# Shaping a minibinder for a phage tail assembly chaperone

The target is a bacterial entry annotated as phage tail assembly chaperone protein E (or 41 or 14), possibly a single domain of it.

Target sequence: MSEGTTGKSVIKTLGDGTRVCCMELTVAQVRGLLQATPGNDLIDELLLEDVRLPDLPLFTGLKLVDLEQMLPSDLEVLVEGCKEANPSFFRMLAKVASPLKQA

Starting 71-residue binder: QETAIDRMFKKMLARFGDMSPEIKKSIEDSYEEYKKVKKTISASDELSAILVYRAAIKQVRAAVKEHLRSQ

Co-folded model of the target and the binder:
Amino acid sequence: MSEGTTGKSVIKTLGDGTRVCCMELTVAQVRGLLQATPGNDLIDELLLEDVRLPDLPLFTGLKLVDLEQMLPSDLEVLVEGCKEANPSFFRMLAKVASPLKQA
Amino acid sequence: QETAIDRMFKKMLARFGDMSPEIKKSIEDSYEEYKKVKKTISASDELSAILVYRAAIKQVRAAVKEHLRSQ
């Protein structure tokens, strides 16, 4: 087991058997993702929990036009893989989003 | 000048504000907080304002789902 610069990857299988690699983001990609502003489509922001639809290409290498042809249930499987490959990033997002929520 | 986030808050209000007074107030309060944070932080530090927006999206998503479930 070597120490390397290779990030984590997690393979997810979609409902039709297609396999998608969900990848750990680089620091540059994380910075860009956190600083990105929304486009004009509320679906991009609201469809998935914790992930914007336009962010999935960064994690998966799939094009947005192809992601838009997928079932929401398959996209949720991809989000699960993105969280598995990027646990620290999503943990950080959950912490910063929680101060506005009362338990 | 109006930013993309300003437009999103206005779209959320236009699309969901009439669903319930609670959702309308939630969007309005979050938008006021976004504007306050943006004004307090220099133009070079947008991350805090963006995080207020992300929290607002999460709250609106949850509130809309609950509203639709209760209908």

The site on the target combines helical residues, including L34, Q35, L42, E45, L46, V96 and A97, with loops at A36 to D41 and L47 to D50. The binder meets it with helices 1 and 3.

Every structure and binding effect here is a computer prediction, with nothing measured. Each mutant is made from the best design so far, the current lead, and compared with it. Residues belong to the binder unless assigned to the target.

## A4F and F16W

Q: In helix 1, A4 rests on target P38 and F16 on target L46. What happens when both become larger aromatics?

A: The mutant ranks far lower and is set aside. It cannot be placed on the target with confidence. Crowding is plausible, but either change could be responsible.

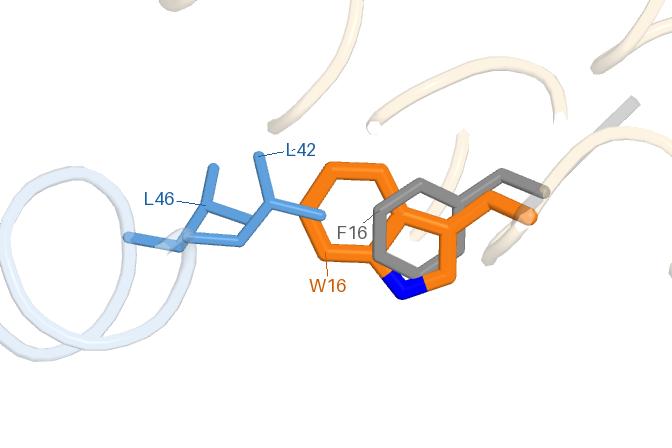
F16W near target L42 and L46, with the mutant overlaid on the earlier pose, the old side chain gray, the new one orange and target residues blue. Here and below, any dashes link polar atoms that lie close in one sampled model; a bond that most other predictions lack is treated as absent in the text.

## Y53R

Q: Y53 in helix 3 lies against target P38 and E45 and hydrogen-bonds to that glutamate. Can arginine take its place?

A: It underperforms badly in silico, leaving no reliable pose. Arginine could in principle pair with glutamate, but it probably cannot replace a ring that covers proline while presenting a hydroxyl.

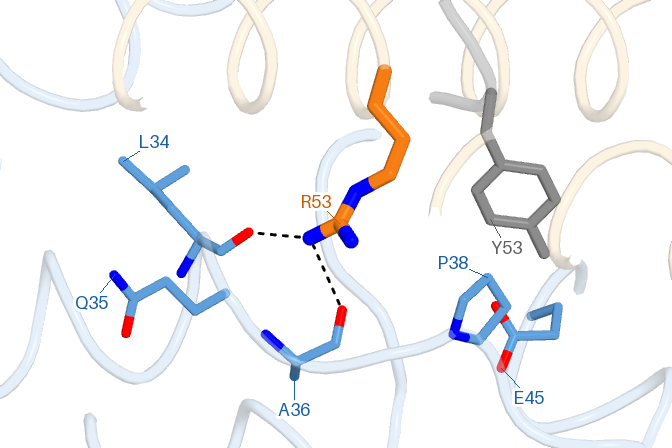
Y53R with target L34, Q35, A36, P38 and E45.

## I41V

Q: I41 sits in a loop and makes no lasting contact with the target. Does trimming it to valine matter?

A: The mutant ranks higher and becomes the current lead. V41 also stays clear of the target, and the salt bridge from R54 to target D55 disappears. The contacts do not explain the gain.

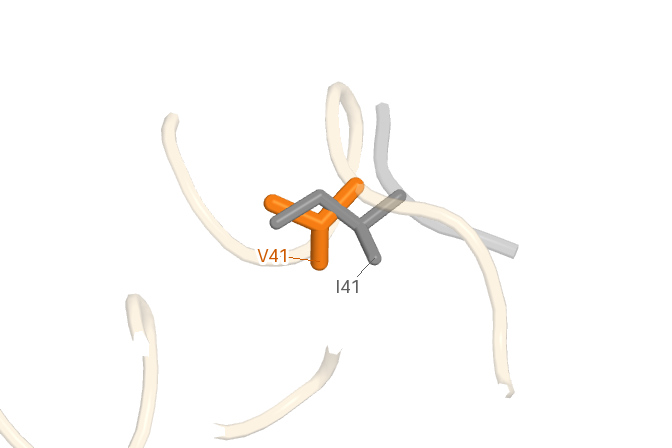
I41V, with no target residue near enough to draw.

## F16M and I50N

Q: F16 touches target L46, while I50 in helix 3 leans on target Q35. How do a flexible methionine and a polar asparagine fare?

A: Together they outperform the current lead in silico, and both are carried forward. M16 still meets target L46, and N50 hydrogen-bonds to the backbone of target L34 and Q35. Nearby, M8 trades target D41 for E45, and M12 reaches target L42. An amide may suit exposed backbone better than a hydrocarbon does, though neither change is tested alone.

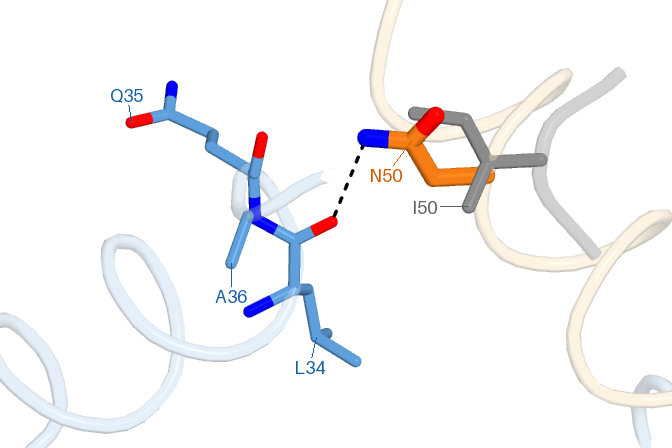
I50N beside target L34, Q35 and A36.

## M8Q

Q: M8 in helix 1 nestles among target P38, N40, L42 and E45. Will a polar side chain of similar length serve?

A: Glutamine ranks much lower. It keeps target P38 and hydrogen-bonds to the backbone of target G39, but gives up the other contacts. That bond apparently cannot repay the loss of methionine's nonpolar packing.

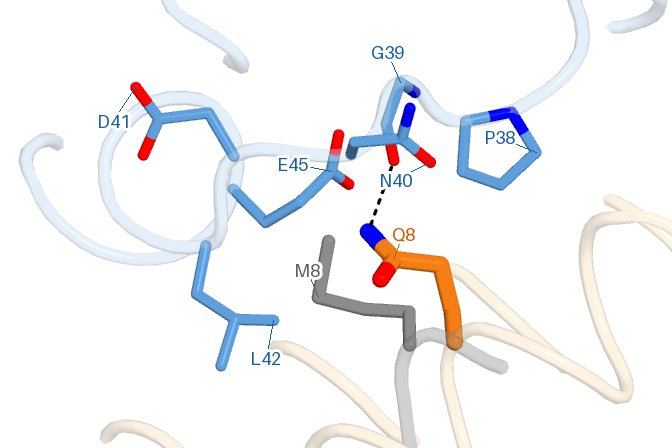
M8Q amid target P38, G39, N40, D41, L42 and E45.

## A4M

Q: A4 presents just a methyl group to target P38. What does a long nonpolar side chain do here?

A: This mutant underperforms in silico. M4 only grazes target T37, P38 and G39, while K11 stops packing against target N40 and M12 leaves target L42. The extra length may disturb how helix 1 sits.

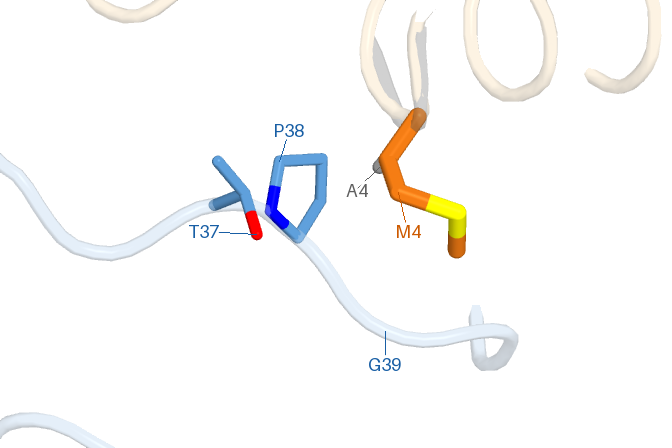
A4M next to target T37, P38 and G39.

## A4Y and I57M

Q: A4 contacts target P38, and I57 in helix 3 spans target E45 and L46. What follows from tyrosine and methionine at these positions?

A: The pair ranks far below the current lead. Y4 reaches target T37 and P38, but M57 retains only target L46. M8, K11 and M12 lose packing on target P38, N40 and L42, respectively, although E33 gains target L100. Bulk at position 4 may again shift helix 1, with I57M possibly contributing.

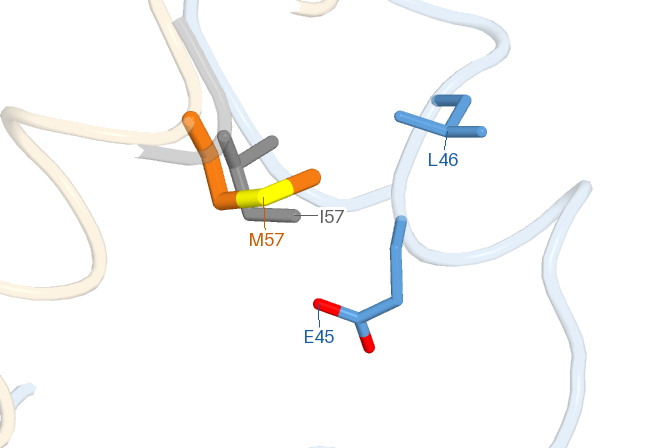
I57M with target E45 and L46.

## A4N

Q: How does a modestly sized polar residue compare with A4 against target P38?

A: Asparagine ranks lower. It touches target P38 and hydrogen-bonds to its backbone, and Y53 gains packing on target E45, but K11 again loses its packing on target N40. Even this enlargement may be awkward so near the target's loop.

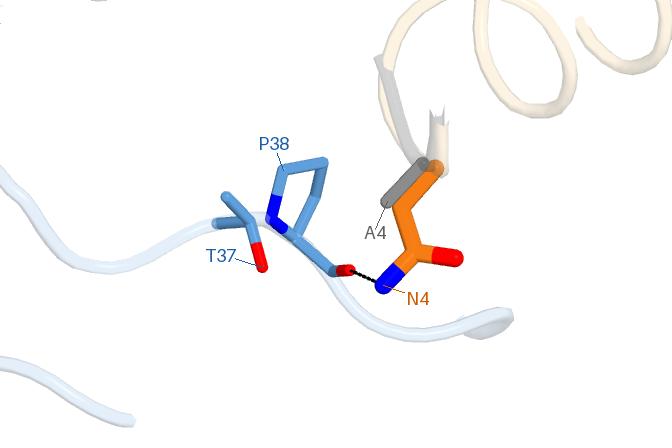
A4N beside target T37 and P38.

## R54M

Q: In the current lead, R54 of helix 3 again forms a salt bridge with target D55. It also touches target L34 and the like-charged target R52. What if it becomes methionine?

A: The change underperforms in silico. M54 settles against target L33, L34 and L93, removing both the possible repulsion and the salt bridge. The charge pair seems worth more than the added nonpolar contact.

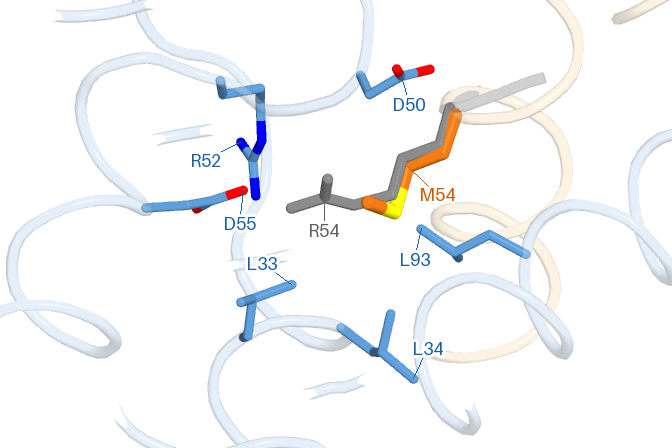
R54M among target L33, L34, D50, R52, D55 and L93.

## L51M

Q: L51 in helix 3 now rests on target L34. How does unbranched methionine compare?

A: It ranks lower, so leucine stays. M51 adds target M92 and V96, while packing on target E45 passes from I57 to Y53. Methionine's flexibility may carry a cost, but the contacts offer no clear explanation.

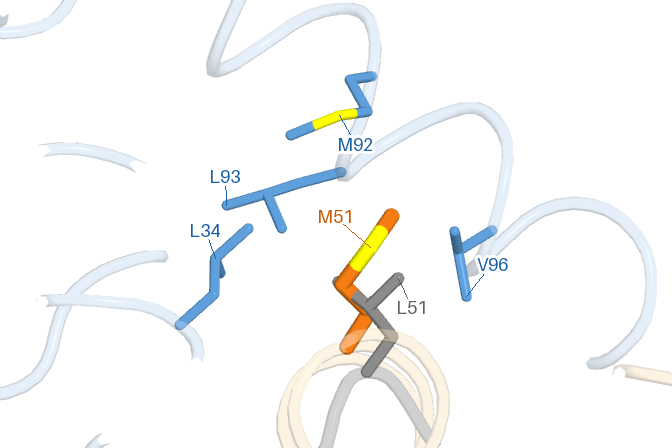
L51M facing target L34, M92, L93 and V96.

## I5L and E33Y

Q: I5 in helix 1 touches target P38, and E33 in helix 2 just brushes target L100. What do leucine and tyrosine bring?

A: In silico, the mutant underperforms by a wide margin. L5 keeps target P38, Y33 lies against target P99 and L100, and A4 gains target T37, while M12 loses target L42. These shifts do not account for so large a drop or show which change causes it.

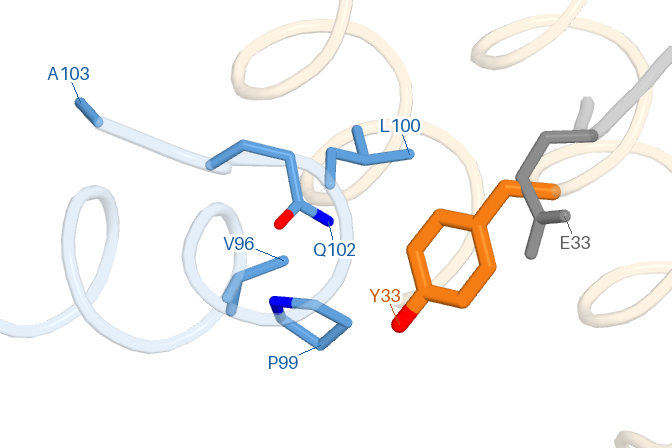
E33Y near target V96, P99, L100, Q102 and A103.

## L47F and V60S

Q: In helix 3, L47 contacts target L34 and V60 skims target L46. What if the first becomes aromatic and the second small and polar?

A: The ranking is essentially level, and the current lead stays. Both new residues keep the old partners. Gains elsewhere, such as M16 on target L42, accompany losses, such as I57 on target E45, and may cancel out.

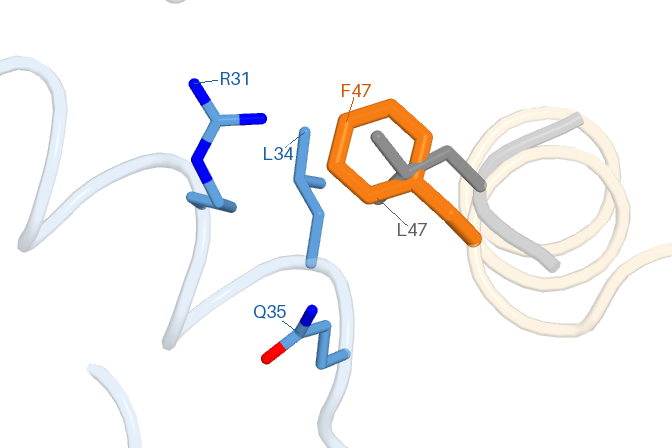
L47F with target R31, L34 and Q35.

## L47I and V64I

Q: L47 rests on target L34, whereas V64, farther along helix 3, has no consistent target contact. How does isoleucine at both positions fare?

A: This mutant ranks higher and takes over as the current lead. I47 meets target Q35 as well as L34, and I64 lightly touches target L46. Y53 gains packing on target E45, though M12 loses target L42. A closer fit at either end of the helix may help, but the credit cannot be divided.

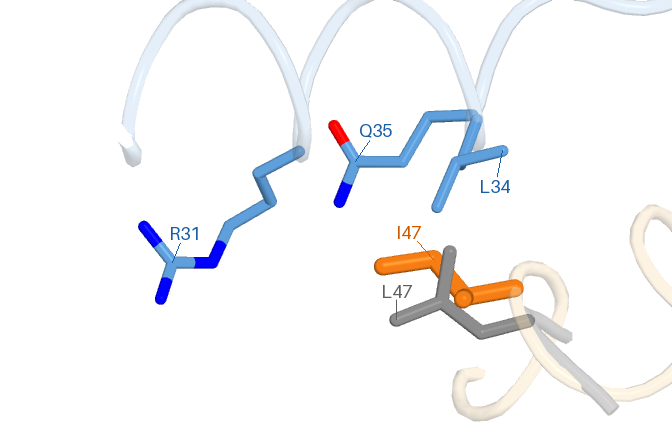
L47I alongside target R31, L34 and Q35.

## A4P and Q59R

Q: A4 sits on target P38, and Q59 in helix 3 hardly reaches target A97. What is the effect of proline and arginine?

A: The mutant ranks about the same and is not kept. P4 contacts target T37 and P38, while R59 remains marginal. Proline is compact and often tolerated in a helix's first turn, which may let it fit here.

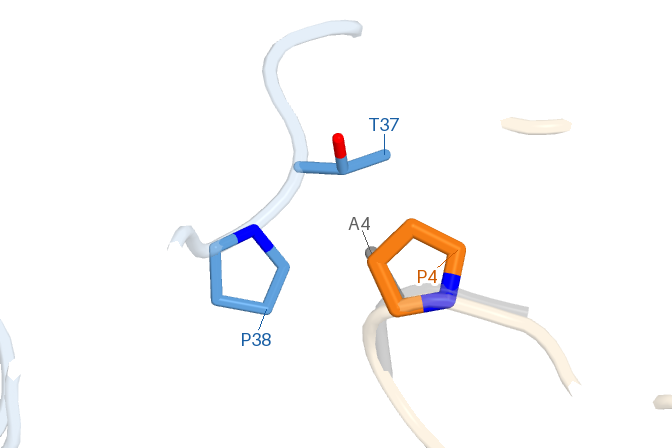
A4P against target T37 and P38.

## R15E

Q: R15 in helix 1 lies along target L42. What does reversing its charge do?

A: The ranking barely moves, and arginine is retained. E15 also lies against target L42, suggesting that this contact uses the side chain's carbon stem and depends little on charge.

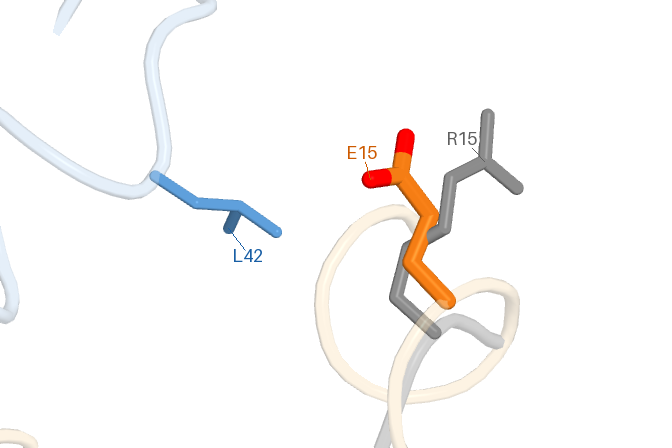
R15E next to target L42.

## L51F and A55Y

Q: One turn apart in helix 3, L51 touches target L34 and A55 touches target A97. How do two aromatic rings fare there?

A: They underperform the current lead in silico. F51 adds target M92, L93 and V96, and Y55 adds target S98, but N50 loses its hydrogen bond to the backbone of target Q35. One or both rings may nudge the helix out of position.

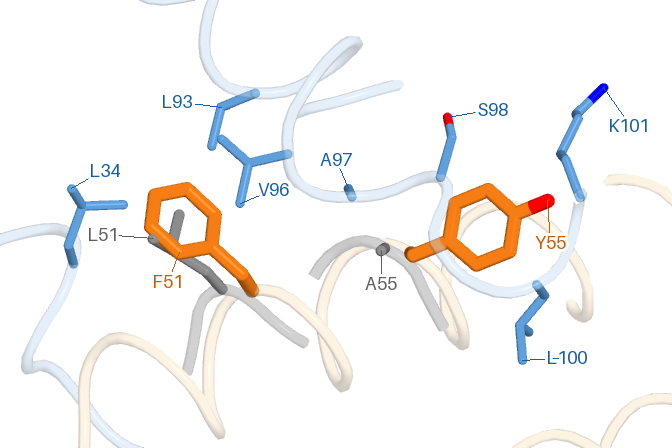
L51F and A55Y with target L34, L93, V96, A97, S98, L100 and K101.

## M16W and R61F

Q: M16 meets target L46. R61 in helix 3 hydrogen-bonds to the backbone of target L46, L47 and L48 and lies against target L46, L48 and E49. Can tryptophan and phenylalanine stand in?

A: The mutant ranks far lower, with no dependable placement on the target. Phenylalanine cannot donate arginine's hydrogen bonds, a likely cost. However, the earlier mutant with W16 also lacked a reliable pose, so either change may be to blame.

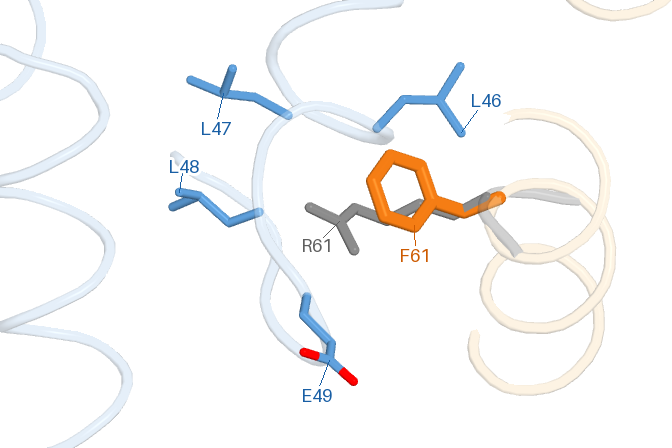
R61F by target L46, L47, L48 and E49, with the mutant overlaid on the earlier pose.

## E46L and Y53H

Q: E46 in helix 3 only skirts target L34 and Q35, while Y53 contacts target P38 and hydrogen-bonds to target E45. What happens with leucine and histidine?

A: The combination underperforms heavily in silico. Binder L46 stays peripheral, and H53 keeps target P38 but loses target E45. Q59 gains target L100, yet A4 and M8 both lose target P38. Histidine's shorter reach is the likelier cause, given the sensitivity Y53R showed, though it is not isolated.

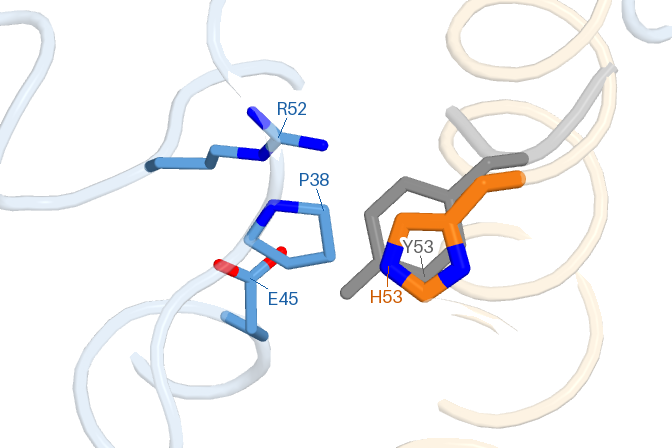
Y53H with target P38, E45 and R52.

## L51I and I57F

Q: L51 contacts target L34, and I57 contacts target E45 and L46. How do isoleucine and phenylalanine compare?

A: This mutant falls far lower in the ranking. I51 adds target M92 and V96, and F57 keeps the old partners, but A4 loses target P38 and M8 loses target E45. The reshaped helix 3 may unsettle helix 1, through either change.

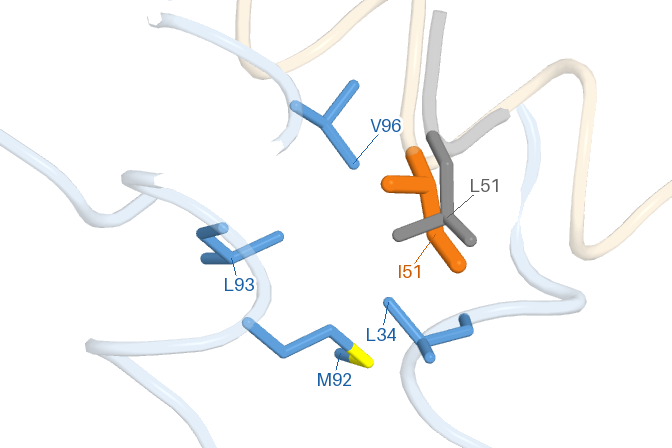
L51I facing target L34, M92, L93 and V96.

## What this target wants from a binder

The best design carries F16M, I41V, L47I, I50N and V64I. It ranks far higher than the start, with a confidently predicted interface.

Final sequence: QETAIDRMFKKMLARMGDMSPEIKKSIEDSYEEYKKVKKTVSASDEISANLVYRAAIKQVRAAIKEHLRSQ

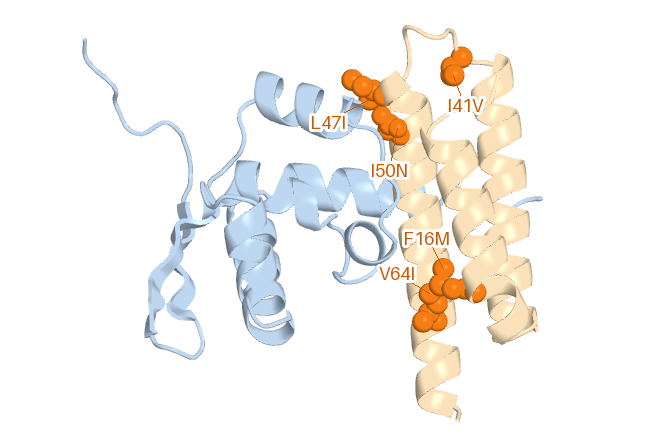
The final complex, with the target pale blue, the binder pale orange and side chains that differ from the start as orange spheres.

On helix 1, the predictions favor a compact residue at position 4 against target P38, and methionine at 8 among target P38, N40, L42 and E45. I5, K11 and M16 extend this face, while position 15 accepts either charge.

On helix 3, they favor tyrosine at 53 to bridge target P38 and E45, and arginine at 54 to pair with target D55. The best design also places hydrogen-bond donors, N50 and R61, against the target's backbone at L34 to A36 and L46 to L48. Aliphatic I47, L51 and I57 supply packing, and K58 pairs with target D50. Support for these residues varies, since most change only in pairs and K11 and K58 never change.

The predictions argue against bulk at position 4, glutamine at 8, and replacing Y53 or R54. Tryptophan at 16 and substitutions at 57 or 61 deserve caution, though they appear only in double mutants. Extra contact alone is a poor guide: every mutant altered at 51 touches more of the target's nonpolar surface there, and every one ranks lower.